# Mutating a nanobody against a DUF3224 domain-containing protein

The target, a DUF3224 domain-containing protein from Myxococcia: MKMDITMTYSFDGWDEKAIHEAEGELKMARAEVKKSYTGGFEGKGMLEYTMVYLKEGKASYTGLERMVGSIGDKQGSFVVRDIGIYEDAKAVGRFEILAESGTGDFVGIRGQGEYGLGESGGEYKITWKVAFVNS

The starting nanobody, numbered sequentially like the target: DVQLVESGGGLVQAGGSLGLSCAASGTTARAWMVGWYRQAPGKQREMVATSIGELFAEYADSAKGRFTISRDNAKNTVYLQMNSLKPEDTAVYYCNYKFLVNKDEVADYWGQGTQVTVSS

Predicted starting complex, target first:
């Protein structure tokens, strides 16, 4: 079974701390981030970003997010890997549901998506290509 | 105990510019999210621009390319530079500061609002 789901999210918290910061060197930081999702996925996310600030207004980041919630009648949790670049007030990147990370009704969940490319509208709408795979 | 004071609003002709500021007092804590929202008569309050963490900013479609959010953490102040103003930008503008109380709790503060009126 394959489906596209579209969701929006908001931030519930962002706790950022420097990993490395020195004059003349690129700053690296870690952020613990909480999110709320509505739409095709309803639930919460707990995300850890690692970021490098490449120049004024630009950063590269990667993160792992544990998502807990529902897609329709299915409930459970899964982990998402997120990789992207922020520049000029726009994040462009991709994400992927880690295989074997699903619990509950999400056992066997797979998925991926991209964001930022071709985007207009200003709000973070994310469309995921989701599938359930068994052996 | 946190007090927010917006300033910089007023009357401006279409095509003009205004800079808003919002200073937070009564705390030395740094907000994890600061933003500008607006409410026109008879409408719901809507996000205009938000700044998250050290770098990230988000803008409503109506603001992209014309408005710029910035912050000065040393002064605990957030700014909104508004350029190429249009009559539809007329609204009361509110600043919003969000602080983490602990890992599970957010303290949310709003300014009193400042009127922006754009004449044609």
């Amino acid at each position: 079974m394959k489906m596209d789901i579209t969701m929006t999210y908001s931030f519930d918290g962002w706790d950022e701390k420097a990993i490395h910061e020195a004059e003349g060197e690129l700053k690296m930081a870690r952020a613990e981030v909480k999110k709320s999702y509505t739409g095709g996925f309803e639930g919460k996310g707990m995300l850890e970003y690692t970021m490098v600030y490449l120049k004024e207004g630009k950063a590269s980041y990667t993160g792992l997010e544990r998502m807990v919630g529902s897609i329709g009648d299915k409930q459970g949790s899964f982990v998402v890997r997120d990789i992207g670049i922020y520049e000029d007030a726009k994040a462009v990147g991709r994400f992927e549901i880690l295989a074997e990370s699903g619990t509950g009704d999400f056992v066997g969940i797979r998925g991926q998506g991209e964001y930022g490319l071709g985007e207009s509208g200003g709000e973070y709408k994310i469309t995921w290509k989701v599938a359930f795979v068994n052996s | 105990d946190v007090q927010l004071v917006e300033s910089g609003g007023g009357l401006v002709q279409a095509g003009g510019s205004l800079g808003l500021s919002c200073a937070a007092s009564g705390t030395t804590a740094r907000a994890w999210m600061v933003g500008w929202y607006r409410q026109a008569p008879g409408k719901q309050r809507e996000m205009v621009a938000t700044s998250i963490g050290e770098l990230f900013a988000e803008y409503a479609d109506s603001a992209k390319g014309r408005f710029t959010i910035s912050r000065d953490n040393a002064k605990n102040t957030v700014y909104l530079q508004m350029n190429s103003l249009k009559p539809e930008d007329t609204a009361v503008y509110y600043c919003n500061y969000k602080f983490l109380v602990n890992k599970d709790e957010v303290a949310d503060y709003w300014g009193q609002g400042t009127q922006v009126t754009v004449s044609s």

All structures and binding effects here are computed, and none has been tested experimentally.

## Trial 1: A57V and E58M

A57V and E58M together, in the nanobody's CDR2 loop, are predicted to bind more tightly. Val57 keeps alanine's backbone hydrogen bond to target Tyr86. Glu58 only grazed target Phe11 and Tyr124, whereas Met58 settles against Tyr124. A flexible, nonpolar chain plausibly suits that ring, though either mutation could be responsible. This becomes the incumbent, the best design so far.

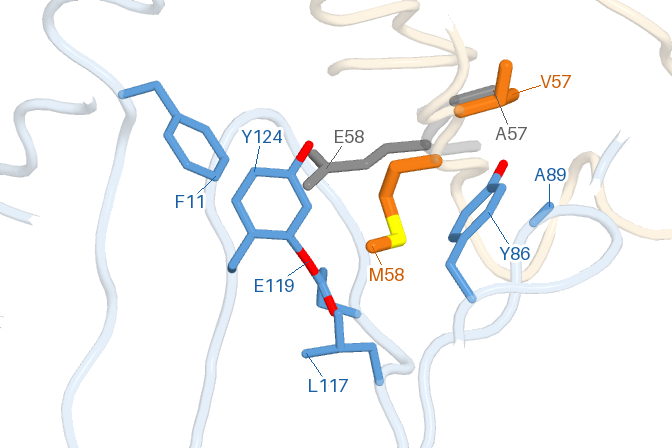
E58M and A57V near target Phe11, Tyr86 and Tyr124, with old side chains gray, new ones orange and target residues blue. Dashes in these pictures mark polar contacts in a single prediction; the discussion ignores those that don't recur across predictions.

## Trial 2: G53F

G53F, also in CDR2, badly underperforms in silico and is dropped. Gly53 brushes target Trp14 and Glu16, but the mutant cannot be placed reliably on the target. The ring may not fit, or the loop may need glycine's backbone freedom.

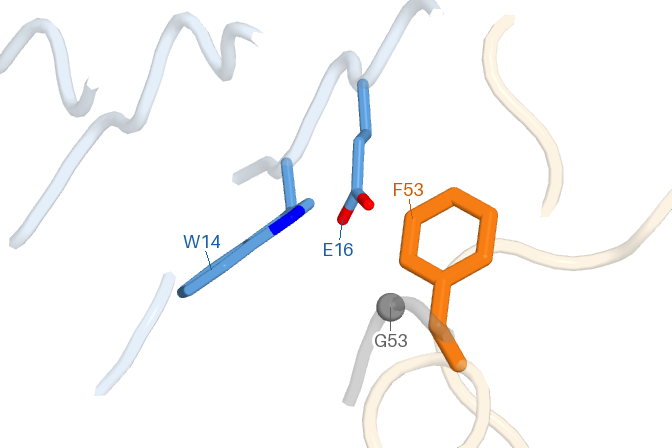
G53F beside target Trp14 and Glu16.

## Trial 3: E54T

E54T is expected to help. Binder Glu54 lay against target Glu16, putting like charges together. Thr54 keeps the backbone hydrogen bond to Glu16 and the packing on target Tyr53, and adds a hydrogen bond from its side chain to Glu16. Trading repulsion for a hydroxyl donor is the likely benefit, and the mutation joins the incumbent.

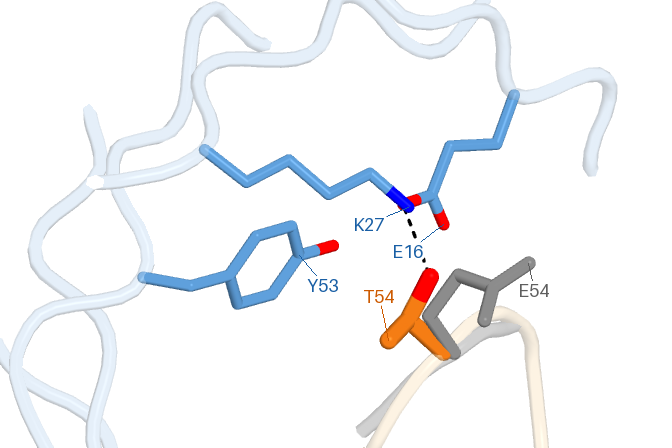
E54T with target Glu16, Lys27 and Tyr53.

## Trial 4: V57Q

V57Q gives a poorer predicted binder, so valine stays. Gln57 retains the backbone hydrogen bond to target Tyr86 and gains one to Tyr124, while binder Met58 reaches target Glu123. These gains don't explain the decline; perhaps valine's branched shape better supports an extended backbone.

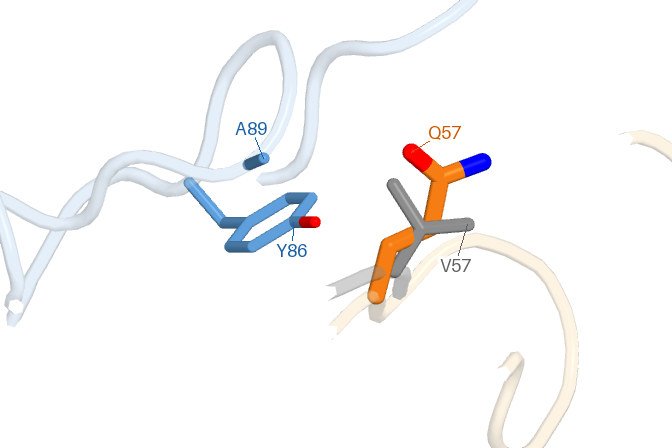
V57Q near target Tyr86 and Ala89.

## Trial 5: T54L

With T54L, the design scores far below the incumbent. Leu54 keeps the backbone hydrogen bond and touches target Glu16, Lys27 and Tyr53, but lacks threonine's hydroxyl bond to Glu16. Covering charged groups with a greasy side chain probably costs more than the packing returns. Thr54 remains.

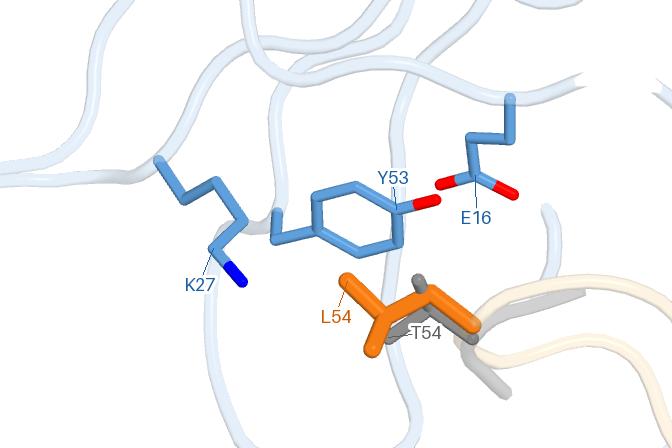
T54L among target Glu16, Lys27 and Tyr53.

## Trial 6: W32Q, I52M, L55W and F56M

Combining W32Q in CDR1 with I52M, L55W and F56M in CDR2 is predicted to weaken binding greatly. Binder Trp32 covered the target strand from Phe11 to Trp14; glutamine touches only Trp14 and Asp15. Trp55 shifts toward target Lys55 and Glu56, giving up leucine's contacts with Lys58, Ala59 and Tyr86, including a backbone hydrogen bond. Both methionines keep their predecessors' partners, which casts suspicion on positions 32 and 55, although binder Asp104 also loses its salt bridge to target Lys34. None is kept.

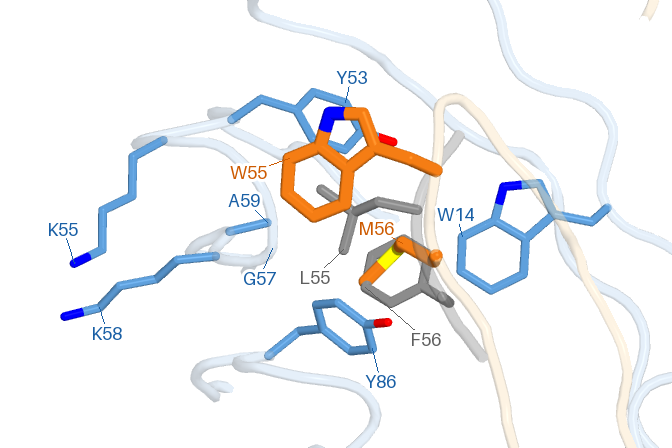
L55W and F56M with target Trp14, Tyr53, Lys55 and Tyr86.

## Trial 7: A29G, I52L, L55I and L100Y

A29G, I52L, L55I and L100Y jointly outperform the incumbent in silico and are carried forward. In CDR3, Leu100 touched only target Asp15, while Tyr100 spans Gly13 to Asp15 and hydrogen-bonds to the Trp14 backbone. Binder Leu52 still meets target Phe11 and Trp14, Ile55 keeps leucine's partners except Ala59, and CDR1 position 29 makes no lasting contact either way. Tyrosine's ring and hydroxyl offer the likeliest explanation, but its share is not isolated.

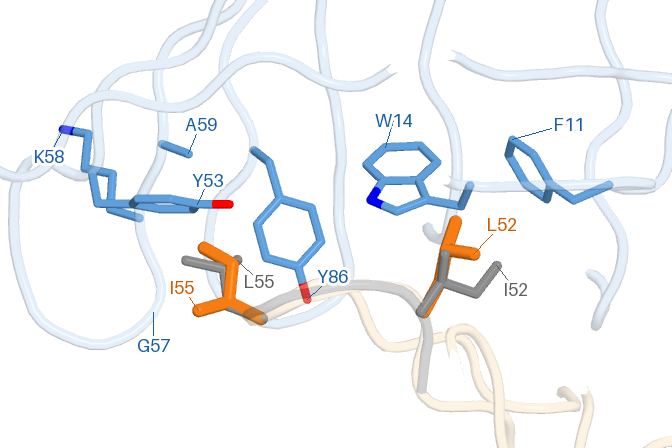
L55I and I52L against target Phe11, Trp14, Tyr53 and Tyr86.

## Trial 8: F56V

F56V is predicted to bind more weakly. Binder Phe56 nestles among target Trp14, Met51, Tyr53, Ala59 and Tyr86, and valine reaches only Trp14 and Tyr86. It probably underfills this largely nonpolar pocket, even though binder Ile55 picks up Ala59. The incumbent keeps phenylalanine.

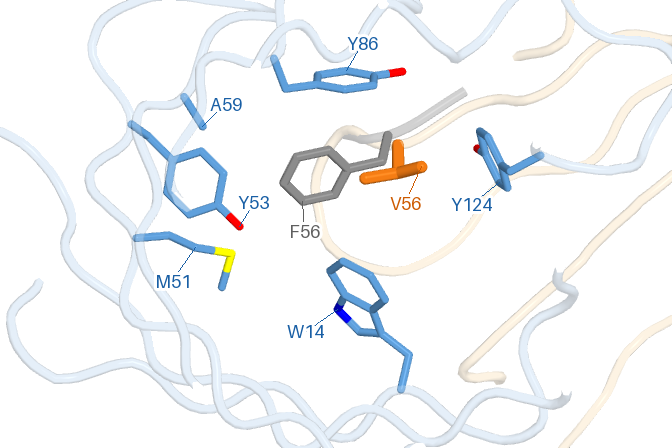
F56V amid target Trp14, Met51, Tyr53, Ala59 and Tyr86.

## Trial 9: L52I and Y100R

The pair L52I and Y100R scores below the incumbent and is discarded. Binder Ile52 touches target Phe11 and Trp14, just as leucine did. Arg100 forms a salt bridge with target Asp15 but abandons tyrosine's contacts with Gly13 and Trp14. The charge pair seems a poor exchange for that coverage and hydrogen bond, though Ile52 may contribute.

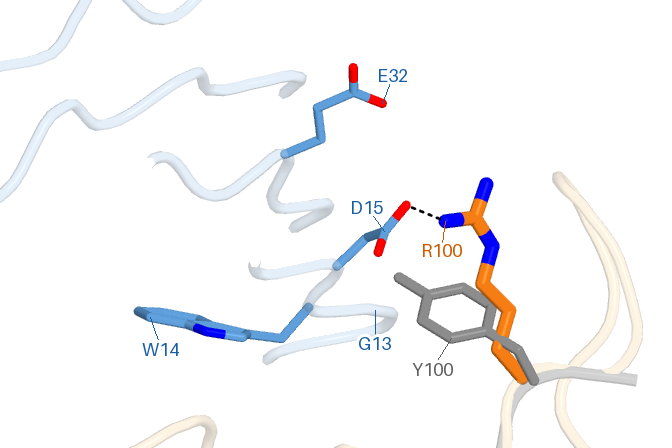
Y100R near target Gly13, Trp14 and Asp15.

## Trial 10: T50V and F56Y

T50V with F56Y, both in CDR2, makes a much poorer predicted binder. Val50 loses threonine's faint contact with target Tyr124. Tyr56 keeps target Trp14 and Tyr86 and gains Phe11, but leaves Met51, Tyr53 and Ala59, suggesting that the pocket accommodates a hydroxyl poorly. Binder framework residues Asp61 and Lys64 also lose hydrogen bonds to target Gly121 and Gly118, respectively. The incumbent stands.

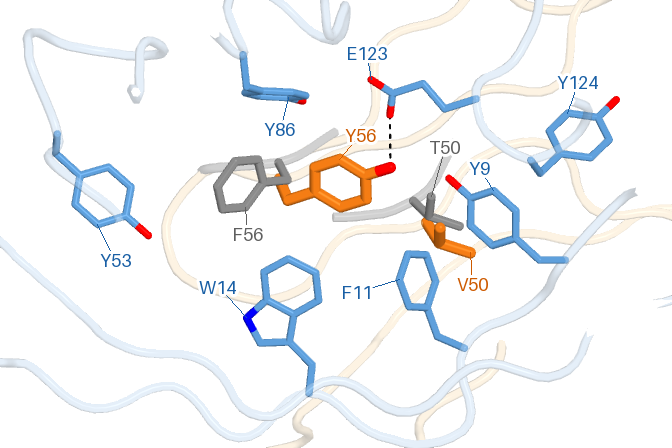
F56Y and T50V with target Phe11, Trp14, Tyr86 and Tyr124.

## Trial 11: G53L, I55Y, F56N and Y59V

G53L, I55Y, F56N and Y59V together fall far short in silico. No trustworthy arrangement of the complex emerges, so new contacts cannot be read. The mutations replace the pocket-filling Phe56, its neighbor Ile55, and Tyr59, which rested on target Ala89. Losing binder Gly53 might alone suffice, as it did in trial 2. The set is rejected.

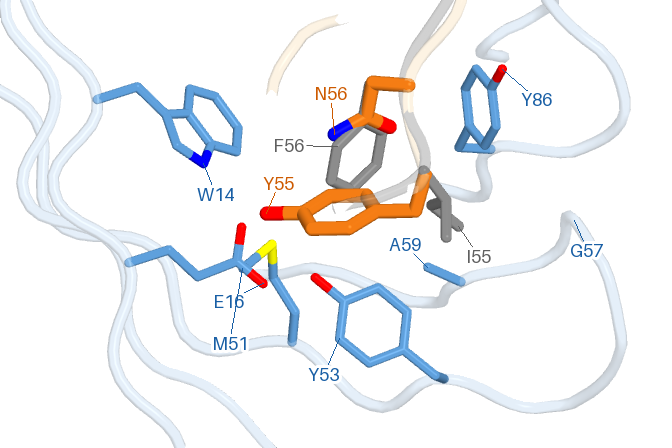
I55Y and F56N, laid onto the earlier design's pose, near target Trp14, Met51, Tyr53 and Tyr86.

## Trial 12: W32E, T54S, F56L and D104Q

W32E, T54S, F56L and D104Q are expected to hurt badly as a group, and the incumbent is unchanged. Binder Glu32 surrenders target Phe11, Asp12 and Gly13 and brings negative charge near Glu16. Leu56 holds only Trp14 and Tyr86 in the target pocket. Ser54 preserves the hydrogen bonds to Glu16 and adds one to target Lys27, while Gln104 in CDR3 makes a backbone hydrogen bond to target Lys34. The lost aromatic rings and added repulsion probably outweigh these gains.

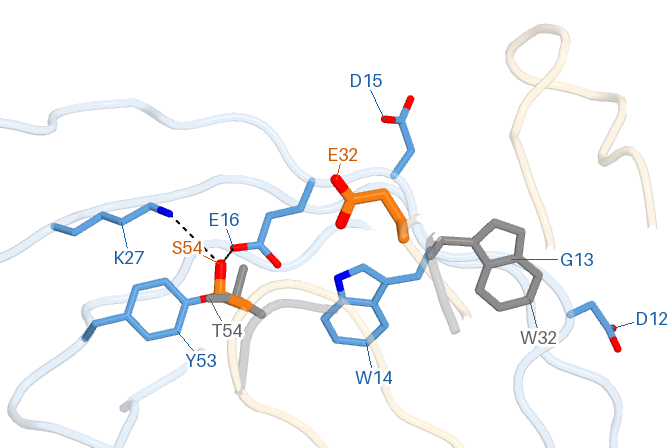
W32E and T54S near target Trp14, Asp15, Glu16 and Lys27.

## Trial 13: M58I and Y100L

M58I plus Y100L is predicted to bind far more weakly, so neither is adopted. Binder Ile58 stays on target Tyr124 but exchanges Gly118 for Gly122. Leu100 retreats to target Asp15 alone, and binder Phe56 slips from target Tyr53 and Ala59. This fits a useful role for Tyr100, though branching at position 58 could also disturb CDR2.

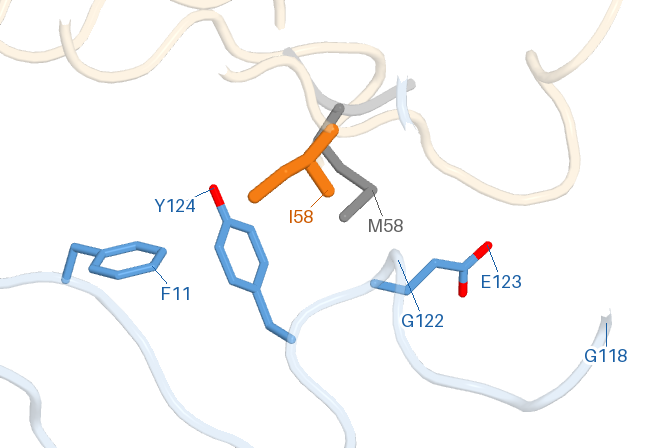
M58I near target Gly118, Gly122 and Tyr124.

## Trial 14: F56I, Y59W, Y100P and V106E

A design carrying F56I, Y59W, Y100P and V106E scores well below the incumbent and is set aside. Binder Ile56 reaches only target Trp14 and Tyr86, and Trp59 leaves Ala89 to skim Gly121 and Gly122. In CDR3, Pro100 forfeits all of tyrosine's steady contacts, and Glu106 loses valine's glancing touch on target Asp12. With losses at every mutated site, blame cannot be divided.

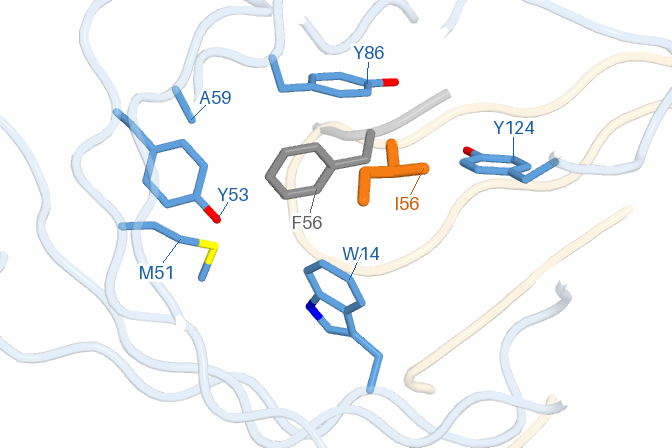
F56I among target Trp14, Met51, Tyr53 and Tyr86.

## Trial 15: F56I and Y100W

F56I paired with Y100W underperforms heavily in silico and is not kept. Binder Trp100 covers target Gly13 to Asp15 and reaches Lys34, but lacks tyrosine's hydrogen bond. Ile56 again misses target Met51, Tyr53 and Ala59, and binder Ile55 loses its backbone hydrogen bond to Tyr86. A larger ring at 100 apparently cannot offset these losses.

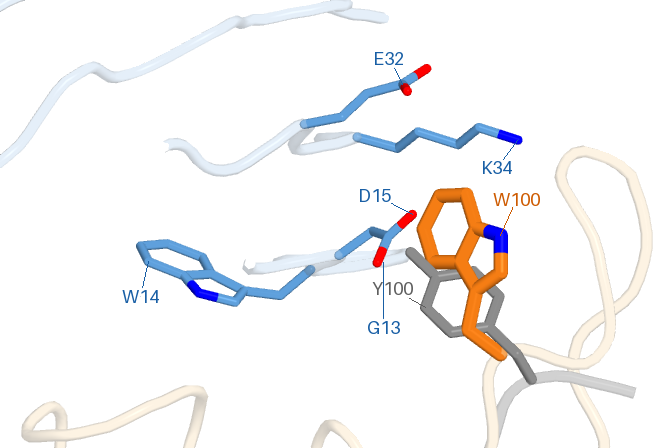
Y100W near target Gly13, Trp14, Asp15 and Lys34.

## What the predictions favor

The best design comes from trial 7. It carries A29G, I52L, E54T, L55I, A57V, E58M and L100Y, and is a far better predicted binder than the start.

Its sequence: DVQLVESGGGLVQAGGSLGLSCAASGTTGRAWMVGWYRQAPGKQREMVATSLGTIFVMYADSAKGRFTISRDNAKNTVYLQMNSLKPEDTAVYYCNYKFYVNKDEVADYWGQGTQVTVSS

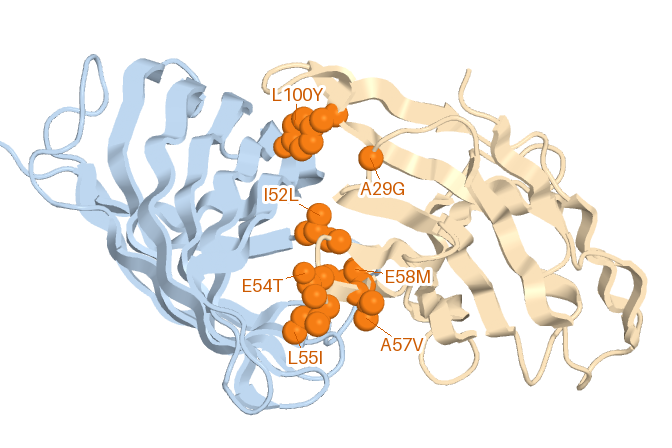
The final complex, with the target pale blue, the nanobody pale orange and side chains that differ from the start as orange spheres.

The predictions favor binder aromatics along the target's Phe11 to Asp15 stretch: tryptophan at 32 and tyrosine at 100, though both were only changed alongside other mutations. In CDR2, they favor phenylalanine at 56 to fill the pocket around target Trp14, Met51 and Tyr86, glycine at 53, and a small hydroxyl donor, threonine, at 54 facing target Glu16. Medium-sized nonpolar side chains suit 52, 55, 57 and 58, with the backbone at 55 and 57 bonding to target Tyr86. Binder Tyr59 rests on target Ala89, while framework Asp61 and Lys64 hold the target's Gly118 to Gly121 loop.

The models argue against bulk at binder position 53, a smaller or more polar residue at 56, glutamine at 57, and acidic or greasy side chains beside target Glu16.